A minibinder against a bacterial DsbA-like protein

The target is a bacterial DSBA-like thioredoxin domain-containing protein, and the binder is a 70-residue minibinder. Every structure and binding outcome here comes from prediction, and none has been measured.

Target sequence: MTTEGKTSKVKPQLRLTLFTDYICPFCYIGDLRLQQLRQEYDVLVNFRFIEIHPETPVQGTTVDTLNYSDEKWQDMMDGLMEKAEEEGVELAPVHQLANSHQALLLAEAVKKEGREIFYRLNQTLYEEYFVAGRNIGDVEVLKNIAEASGASDEVVNRAWTDPEVEYTLKMNMQMAVKAGVTGTPTFFIGQQHLTGAVSLTSLQQAAEITVS

Starting binder: RTHYADVDFSKMTNEELRALLANADAFLDNYFKRGPPGVPGIFQVKLTPEQQAEIKKIFKEVIREVLRER

In silico complex, binder last:
């Protein structure tokens, strides 16, 4: 029998807290890098969803209305595209800032469906927004994402009707403030505190210190 | 705790910490405008004045604790 000899070694467990928002491209890149970290660790993420732009109109806004010169905006997008390419992803041109409120409520509620469905939803939200260029502030877009991810209609409807889901987002923001979180993504891994364009190497170093 | 609001207090002298404590409100007002290093402003958390006041309060408390432990 040609068994592969794939008695893989037990991966050390790594618990971390992540303050994150689906409209943040560095959060998407960080999520992709966490997927790579899972090759070395059994990573258990406490997702604390926060809304970094609650002022965004419900329908979203175009990036043209933001205070960025075309040159400064393009430089930022080029840097993001380079980081995404390192992770094997080609970003759509970003022309829109979505209101993330409904998407964050959905992701929070879908946690009840278990890790497999939640991680599919989490990945699909990022891909639909950053790769497909869809408006994740649009409830009909979100319903399609949830269906594709296997989330039940009951949980999806509860996301936007159960005040406990809304309350959880409010609590996440209060916790972010108490923890001194002022940008996304912010990882808390043991005693390590990592913010922004967090490299895989930085994640690996924080994990090694924590599990040692 | 030696980190708060992306400031690593363990790398600062007592003199620097006392100066920072004395000027914490102005320092954080500038920080809220510019955000964490390496995070473009569009991806910073938009804080209410009440949230900013809470961060200022905690920031000063953490500095005072670091100074007491030295």
């Amino acid at each position: 029998m040609t068994t592969e000899g794939k008695t893989s070694k037990v991966k050390p467990q790594l618990r971390l807290t992540l303050f994150t928002d689906y409209i943040c491209p560095f959060c998407y890149i960080g999520d992709l890098r966490l997927q790579q970290l899972r090759q070395e660790y059994d990573v258990l993420v406490n997702f604390r969803f926060i809304e970094i732009h609650p002022e965004t109109p419900v329908q979203g806004t175009t990036v043209d209305t933001l205070n960025y010169s075309d040159e400064k905006w393009q430089d930022m997008m080029d840097g993001l595209m380079e980081k995404a390419e390192e992770e094997g992803v080609e970003l759509a041109p970003v022309h829109q800032l979505a209101n993330s409120h409904q998407a964050l409520l959905l992701a929070e509620a879908v946690k009840k469906e278990g890790r497999e469905i939640f991680y599919r939803l989490n990945q699909t939200l990022y891909e639909e927004y950053f790769v497909a260029g869809r408006n994740i502030g649009d409830v009909e877009v979100l319903k399609n994402i949830a269906e594709a991810s296997g989330a039940s209609d009951e949980v999806v409807n509860r996301a936007w009707t159960d005040p406990e889901v809304e309350y959880t987002l409010k609590m996440n923001m209060q916790m972010a403030v108490k923890a001194g979180v002022t940008g996304t993504p912010t990882f808390f891994i043991g005693q390590q505190h990592l913010t922004g364009a967090v490299s895989l190497t930085s994640l690996q170093q924080a994990a090694e210190i924590t599990v040692s | 705790r030696t980190h708060y609001a992306d400031v690593d207090f363990s790398k600062m002298t007592n003199e620097e910490l006392r100066a920072l404590l004395a000027n914490a409100d102005a320092f954080l007002d500038n920080y809220f405008k510019r955000g964490p290093p390496g995070v473009p402003g569009i991806f910073q958390v938009k804080l209410t004045p009440e949230q900013q006041a809470e961060i200022k309060k905690i920031f000063k408390e953490v500095i005072r604790e670091v100074l007491r432990e030295r």

The starting design lays a long loop across the target. On it, binder Phe43 rests against target Cys24, Pro25, Phe26 and Ile52, while binder Val45 and Lys46 pair their backbones with target Thr182 and Ile52. The binder's second helix leans on target Val177 and Lys178, near the end of a target helix that binder Tyr4 also reaches.

Each mutant is built on the best design so far, called the parent. Swaps always name binder residues, and the partners they contact belong to the target.

1. Tyr4Ile and Phe43Gln remove two aromatic rings. Tyr4 hydrogen-bonds to the backbone of target Val177, and Phe43 covers the patch around target Pro25. With these swaps, predicted binding comes out far weaker than for the parent. No reliable pose emerges. Losing a hydroxyl and putting an amide on a greasy patch could both be costly.

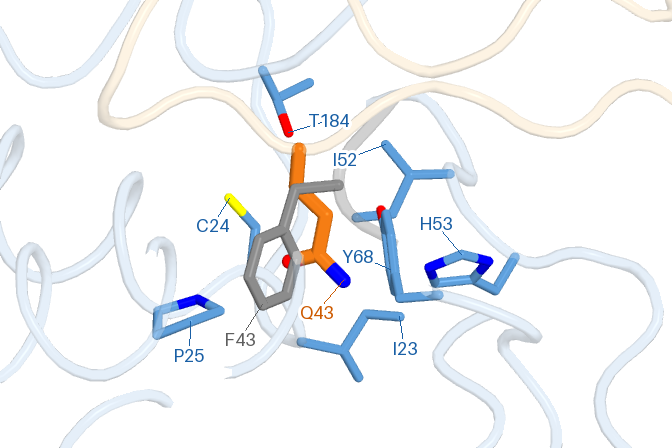
Phe43Gln near target Cys24, Pro25 and Ile52, with the old side chain gray, the new one orange and target residues blue. Here and below, any dashes link polar atoms that lie close in one sampled model; the description keeps to bonds found in a majority of the models.

2. Val45Asp comes with Gln51Leu. Val45 lies against target Met173, Thr182 and Gly183, and Gln51 against Val177. This mutant is predicted to be a far weaker binder than the parent. It cannot be placed with confidence, so contacts offer no explanation, though burying a charge at position 45 is a plausible penalty.

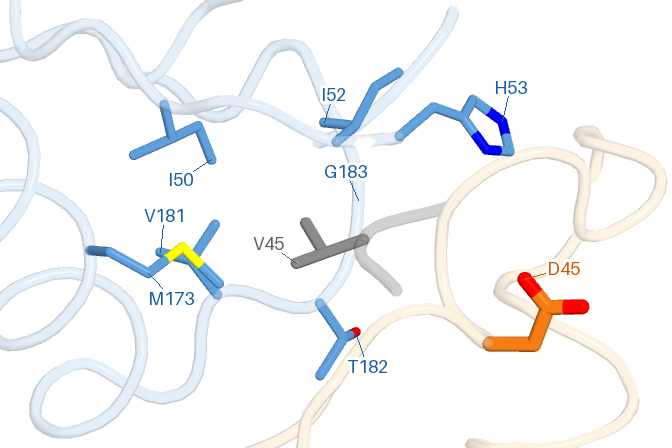
Val45Asp, laid onto the parent's pose, near target Ile52, Met173 and Thr182.

3. Gly41Ile and Phe43Met both alter the long loop. The Gly41 backbone bonds to target Tyr68, and Phe43 sits on the Pro25 patch. The modeled complex suggests that the pair tightens binding, and this mutant becomes the parent. Met43 keeps the patch and pairs its backbone with target Thr184, while Ile41 touches Phe26 and pairs with Ala197. Binder Ile42 now meets target Thr184 and Thr195. Flexible methionine may let the loop settle into these backbone bonds, although neither swap is tested alone.

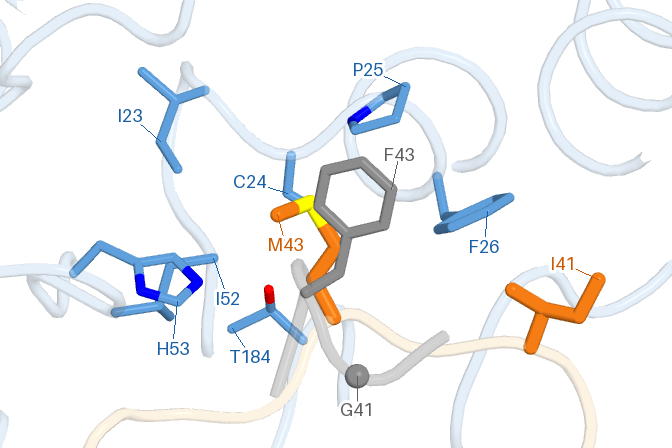
Phe43Met and Gly41Ile near target Pro25, Phe26, Ile52 and Thr184.

4. Ile41Gly restores glycine, and Leu47Tyr adds a ring. Ile41 touches target Phe26, whereas Leu47 only grazes Met173 and Thr182. The change seems to help predicted binding, and both swaps are kept. Gly41 retains the backbone bond to Ala197, which needs no side chain. Tyr47 lies against target Met173, Val177 and Val181 and bonds to the Val181 backbone, so it probably fills space that leucine leaves unused.

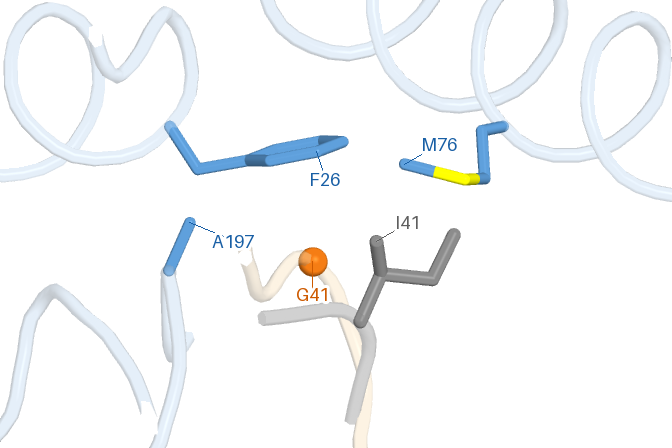
Ile41Gly near target Phe26, Met76 and Ala197.

5. Tyr4Met is paired with Lys46Tyr. Tyr4 bonds to target Val177 and covers Ala179 and Gly180, while Lys46 lies beside Glu55. With both swaps, engagement is expected to be greatly impaired. Met4 hardly reaches Val177, and Tyr46 keeps the backbone bond to Ile52 but leaves Glu55. Binder Asp6 also loses its hydrogen bonds. The missing hydroxyl at position 4 and the lost positive charge near an acid may both contribute.

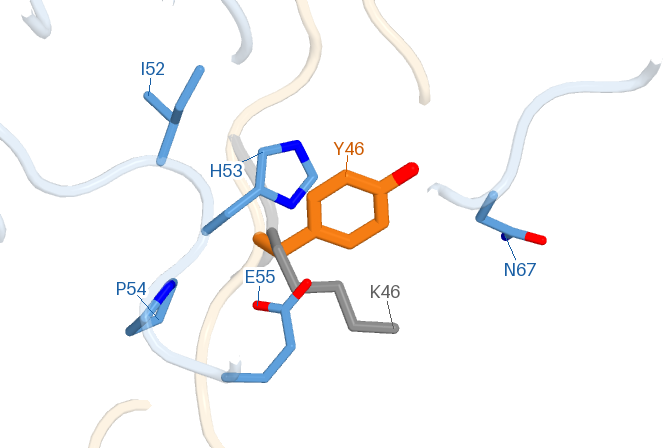
Lys46Tyr near target Ile52, His53 and Glu55.

6. Pro40Thr and Gln44Leu change two loosely engaged residues. Pro40 skims target Thr195 through Ala197, and Gln44 brushes several residues, including Tyr68. Predicted affinity increases over the parent, and both swaps carry forward. Leu44 settles against Tyr68 and hydrogen-bonds to it through its own backbone, while Thr40 remains peripheral. A nonpolar side chain against an aromatic ring is the likelier explanation, but the effects are not separated.

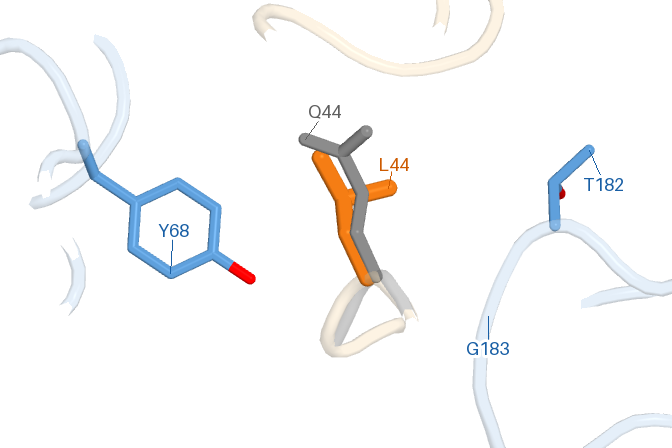
Gln44Leu near target Tyr68, Thr182 and Gly183.

7. Ile42Trp enlarges a residue resting on target Thr184 and Thr195, and Leu44Ala trims the one on Tyr68. Computed binding comes out weaker than for the parent. Trp42 occupies a different surface, including target Leu66, Tyr68, Trp73 and Met76, while Ala44 touches little. Binder Gly41 loses its bond to Ala197, and Met43 leaves Ile52. The broad tryptophan contact apparently cannot repay what the rest of the loop gives up.

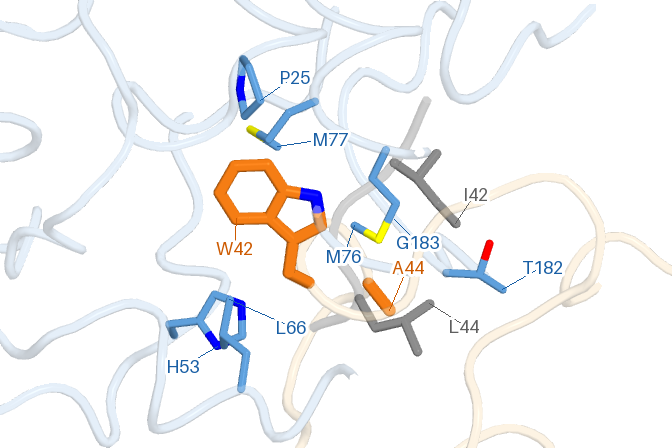
Ile42Trp and Leu44Ala near target His53, Leu66 and Met76, with the parent laid onto the new pose.

8. Tyr4Arg and Ile42Thr replace the ring bonded to target Val177 and the hydrocarbon on Thr184 and Thr195. Set against the parent, this mutant is modeled as a far weaker binder. Arg4 bonds instead to the backbones of Lys178 and Ala179, and Thr42 trades its packing for a bond to the Thr184 backbone. New hydrogen bonds may gain little here, since polar groups must give up water to form them.

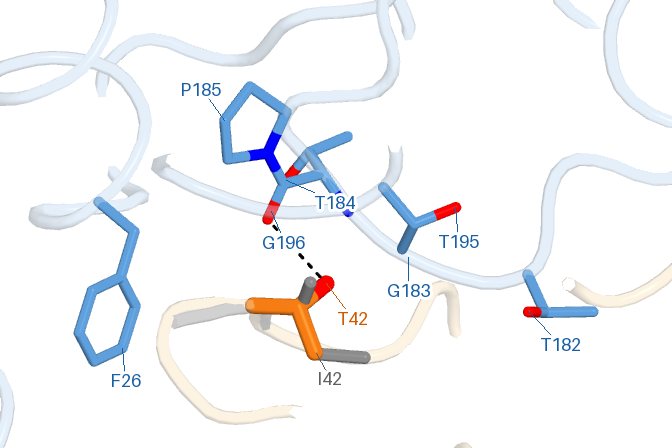
Ile42Thr near target Thr184, Pro185 and Thr195.

9. Tyr4Thr shortens the residue reaching target Val177, and Val45Tyr enlarges the one between Ile52, Met173 and Gly183. The model suggests that this loosens binding greatly. Thr4 only grazes Ala179. Tyr45 reaches target Pro54, but neighboring binder Lys46 loses both Ile52 and Glu55. One side chain is plausibly too short and the other too bulky.

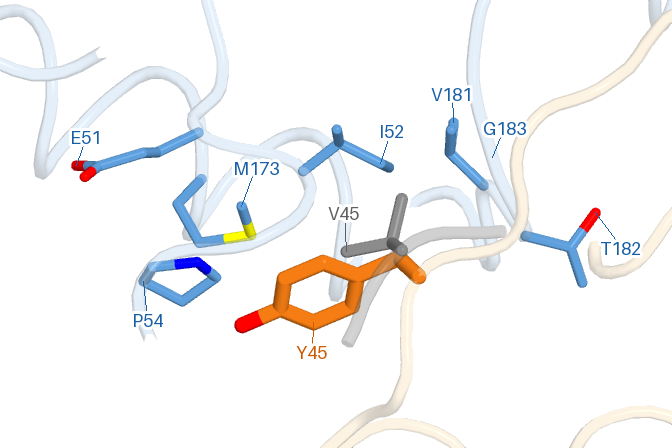
Val45Tyr near target Ile52, Pro54 and Met173.

10. Met43Tyr and Val45His put rings at two positions that flank target Ile52 and pair with the backbones of Thr184 and Thr182. The change seems to hurt predicted binding badly. Tyr43 makes only glancing contacts, His45 holds no steady partner, and binder Lys46 lets go too. These rigid, partly polar rings probably keep the loop from lying close enough to pair its backbone.

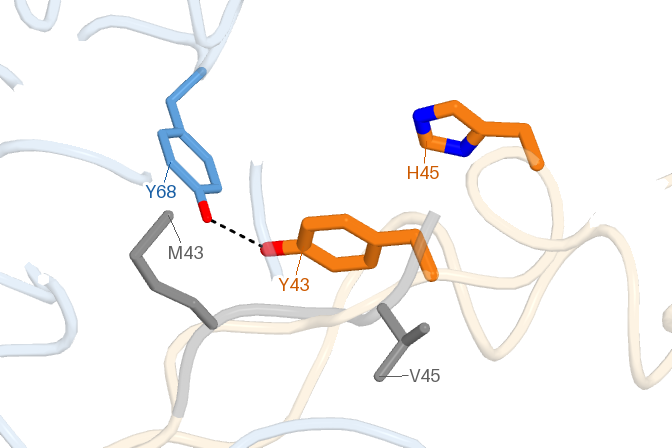
Met43Tyr and Val45His with target Tyr68, the parent laid onto the new pose.

11. Ile42Lys puts a charge on the residue against target Thr184 and Thr195, and Val45Ala shrinks the one against Ile52, Met173 and Gly183. If the binder takes on both, its engagement is expected to be impaired. Lys42 bonds to Thr182 but gives up the old packing. Ala45 keeps Ile52 and its backbone bond, yet no longer reaches Met173 or Gly183. Reduced nonpolar contact is the likely cost.

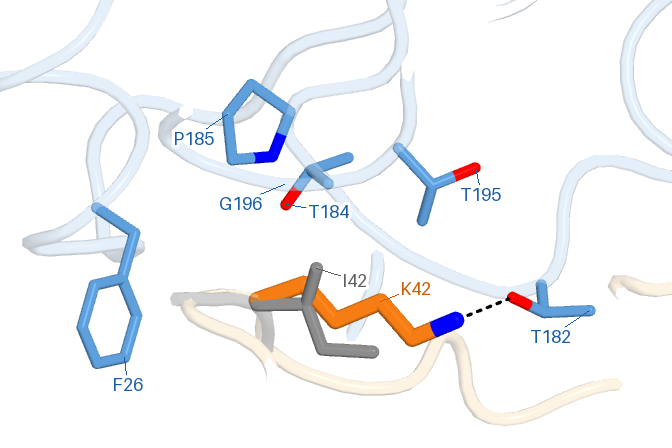
Ile42Lys near target Thr182, Thr184 and Thr195.

12. Asp6Ser comes with Ile55Asn. Asp6 hydrogen-bonds to target Thr182 and Thr195, and Ile55, on the second helix, presses against Val177. Predicted affinity decreases relative to the parent. Ser6 holds only Thr195, and Asn55 exchanges packing for a bond to the Val177 backbone. Either the broken bridge between threonines or the lost hydrophobic contact could be responsible.

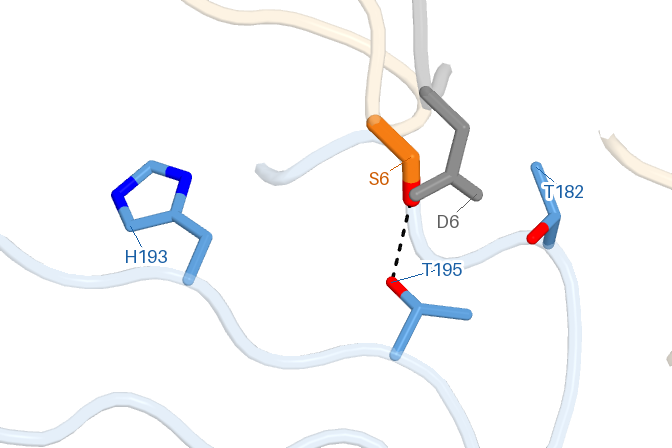
Asp6Ser near target Thr182, His193 and Thr195.

13. Tyr31Val alone changes a first-helix residue that touches target Thr182. Predicted binding comes out stronger, and this mutant becomes the parent. Val31 still touches Thr182, and binder Pro36 and Val45 now join it there. The gain belongs to this single swap, perhaps because a smaller side chain lets the loop close around the threonine.

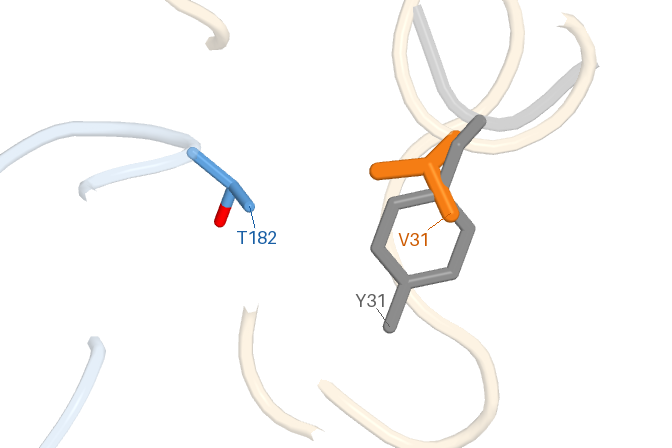
Tyr31Val beside target Thr182.

14. Tyr4Arg now appears by itself, replacing the ring that covers target Ala179 and Gly180 and bonds to Val177. The mutant is predicted to be a weaker binder than the parent. Arg4 bonds to the Lys178 backbone without reproducing that packing, and binder Ile58 loses Val177. This helix end seems to suit a flat ring tipped with a hydroxyl, consistent with the earlier swaps at position 4.

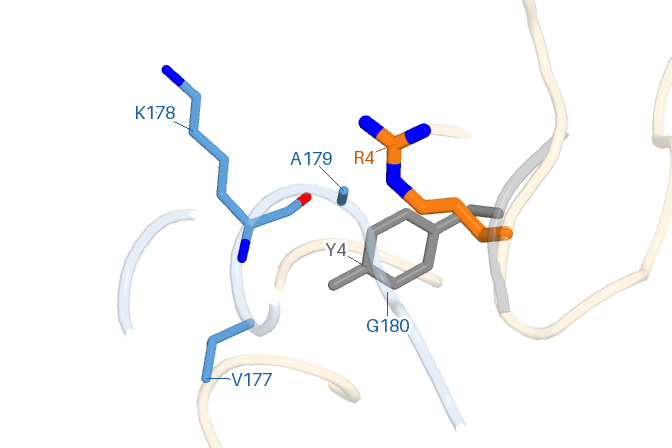
Tyr4Arg near target Val177, Lys178, Ala179 and Gly180.

15. Arg1Lys and His3Met alter the binder's N-terminus. Arg1 bonds to the backbone of target Lys178, and His3 both touches and bonds to His193. The modeled complex suggests essentially unchanged binding, so the parent stays. Lys1 merely brushes Gln191, and Met3 keeps contact with His193. Both hydrogen bonds disappear, which suggests that they contribute little.

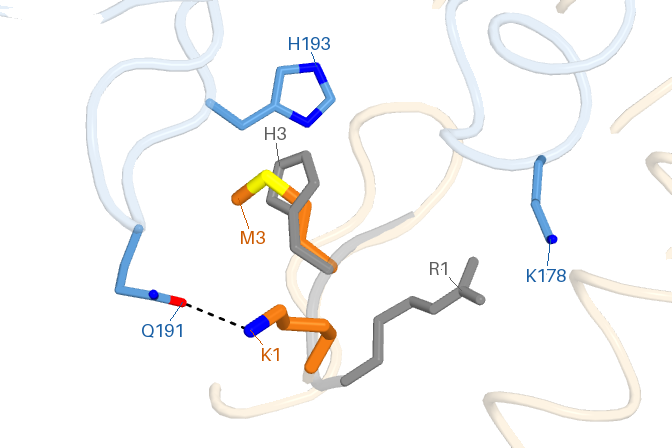
His3Met and Arg1Lys near target Lys178, Gln191 and His193.

16. Tyr4Glu and Gly41Asp introduce acids where the binder bonds to the backbones of target Val177 and Ala197. The change seems to hurt in the prediction. Asp41 keeps its backbone bond and adds contacts with Phe26, Lys83 and Gly196, while Glu4 bonds to Gly180 and loses the tyrosine's packing. The loss at position 4 may outweigh any gain at 41, though the aspartate could carry its own cost.

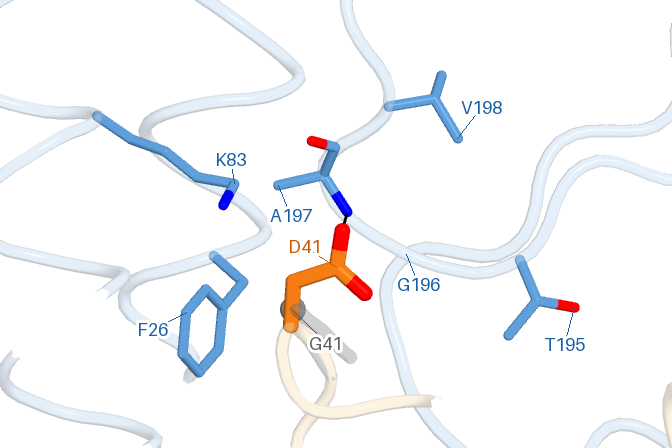
Gly41Asp near target Phe26, Lys83, Gly196 and Ala197.

17. Ala5Thr is paired with Asp6Leu. Ala5 skims target Gly180 and Thr182, and Asp6 bridges Thr182 and Thr195. With these swaps, modeled engagement is impaired. Thr5 gains bonds to Ala179 and His193 and touches Phe188, but Leu6 only rests on Thr182, and binder Tyr4 loses its bond to Val177. The new contacts appear to displace more useful ones.

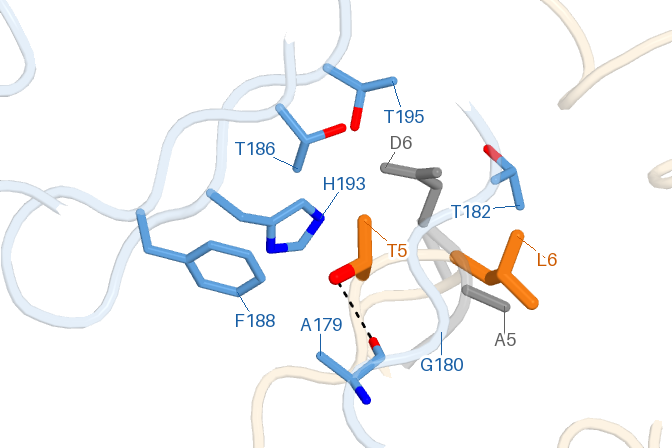
Ala5Thr and Asp6Leu near target Ala179, Thr182, Phe188 and His193, with the parent laid onto the new pose.

18. His3Gln changes the partner of target His193, and Pro36Leu a loop residue on Thr182. Predicted affinity is roughly maintained, and the parent is retained. Gln3 touches His193 without a hydrogen bond, and Leu36 has no stable contact. Binder Val31 also leaves Thr182 as Asp6 packs against it, so the packing around this threonine may be partly interchangeable.

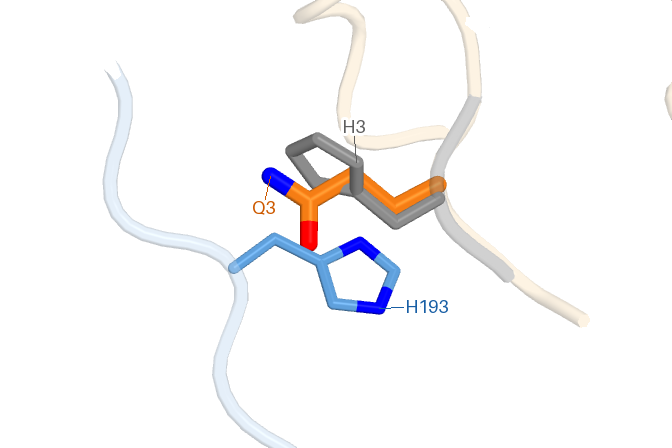
His3Gln beside target His193.

The best design overall is mutant 13, which carries Tyr31Val, Pro40Thr, Phe43Met, Gln44Leu and Leu47Tyr. It is predicted to bind far better than the start, with a confidently modeled interface.

Final binder: RTHYADVDFSKMTNEELRALLANADAFLDNVFKRGPPGVTGIMLVKYTPEQQAEIKKIFKEVIREVLRER

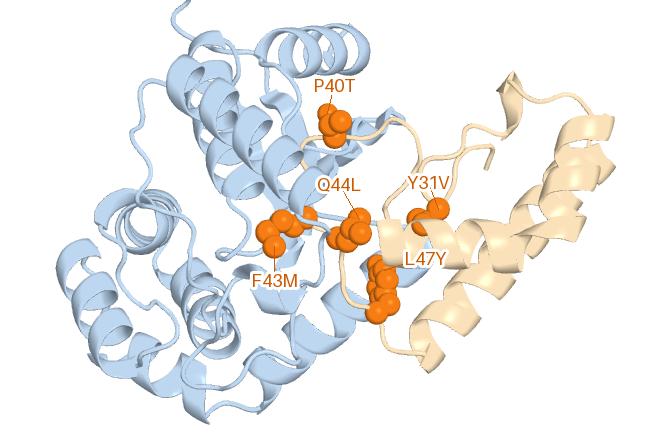
The final complex, with the target pale blue, the binder pale orange and side chains that differ from the start as orange spheres.

The predictions favor a binder loop that pairs its backbone with the target's, joining binder positions 41, 43, 45 and 46 to target Ala197, Thr184, Thr182 and Ile52, respectively. Medium-sized nonpolar side chains appear to support this arrangement: Ile42 against target Thr184 and Thr195, Met43 on the Pro25 patch, and Val45 between Ile52 and Met173. Glycine suffices at 41, and Lys46 suits the neighborhood of target Glu55. Leucine is favored at 44, although its contact with target Tyr68 is not a steady feature of the final model.

Around target Val177, the predictions favor tyrosines at binder positions 4 and 47, each combining ring packing with a hydrogen bond to the target backbone, supported by Ile55 and Ile58 on the second helix. They also favor Asp6 bridging target Thr182 and Thr195, and valine over tyrosine at 31. Binder positions 1, 3 and 36 tolerate the swaps tried.

The predictions argue against replacing Tyr4 or Asp6, putting polar or bulky residues at 42, 43 or 45, and shrinking Val45, though most of that evidence comes from paired swaps. Extra contacts are not expected to help when they cost the loop its backbone pairing.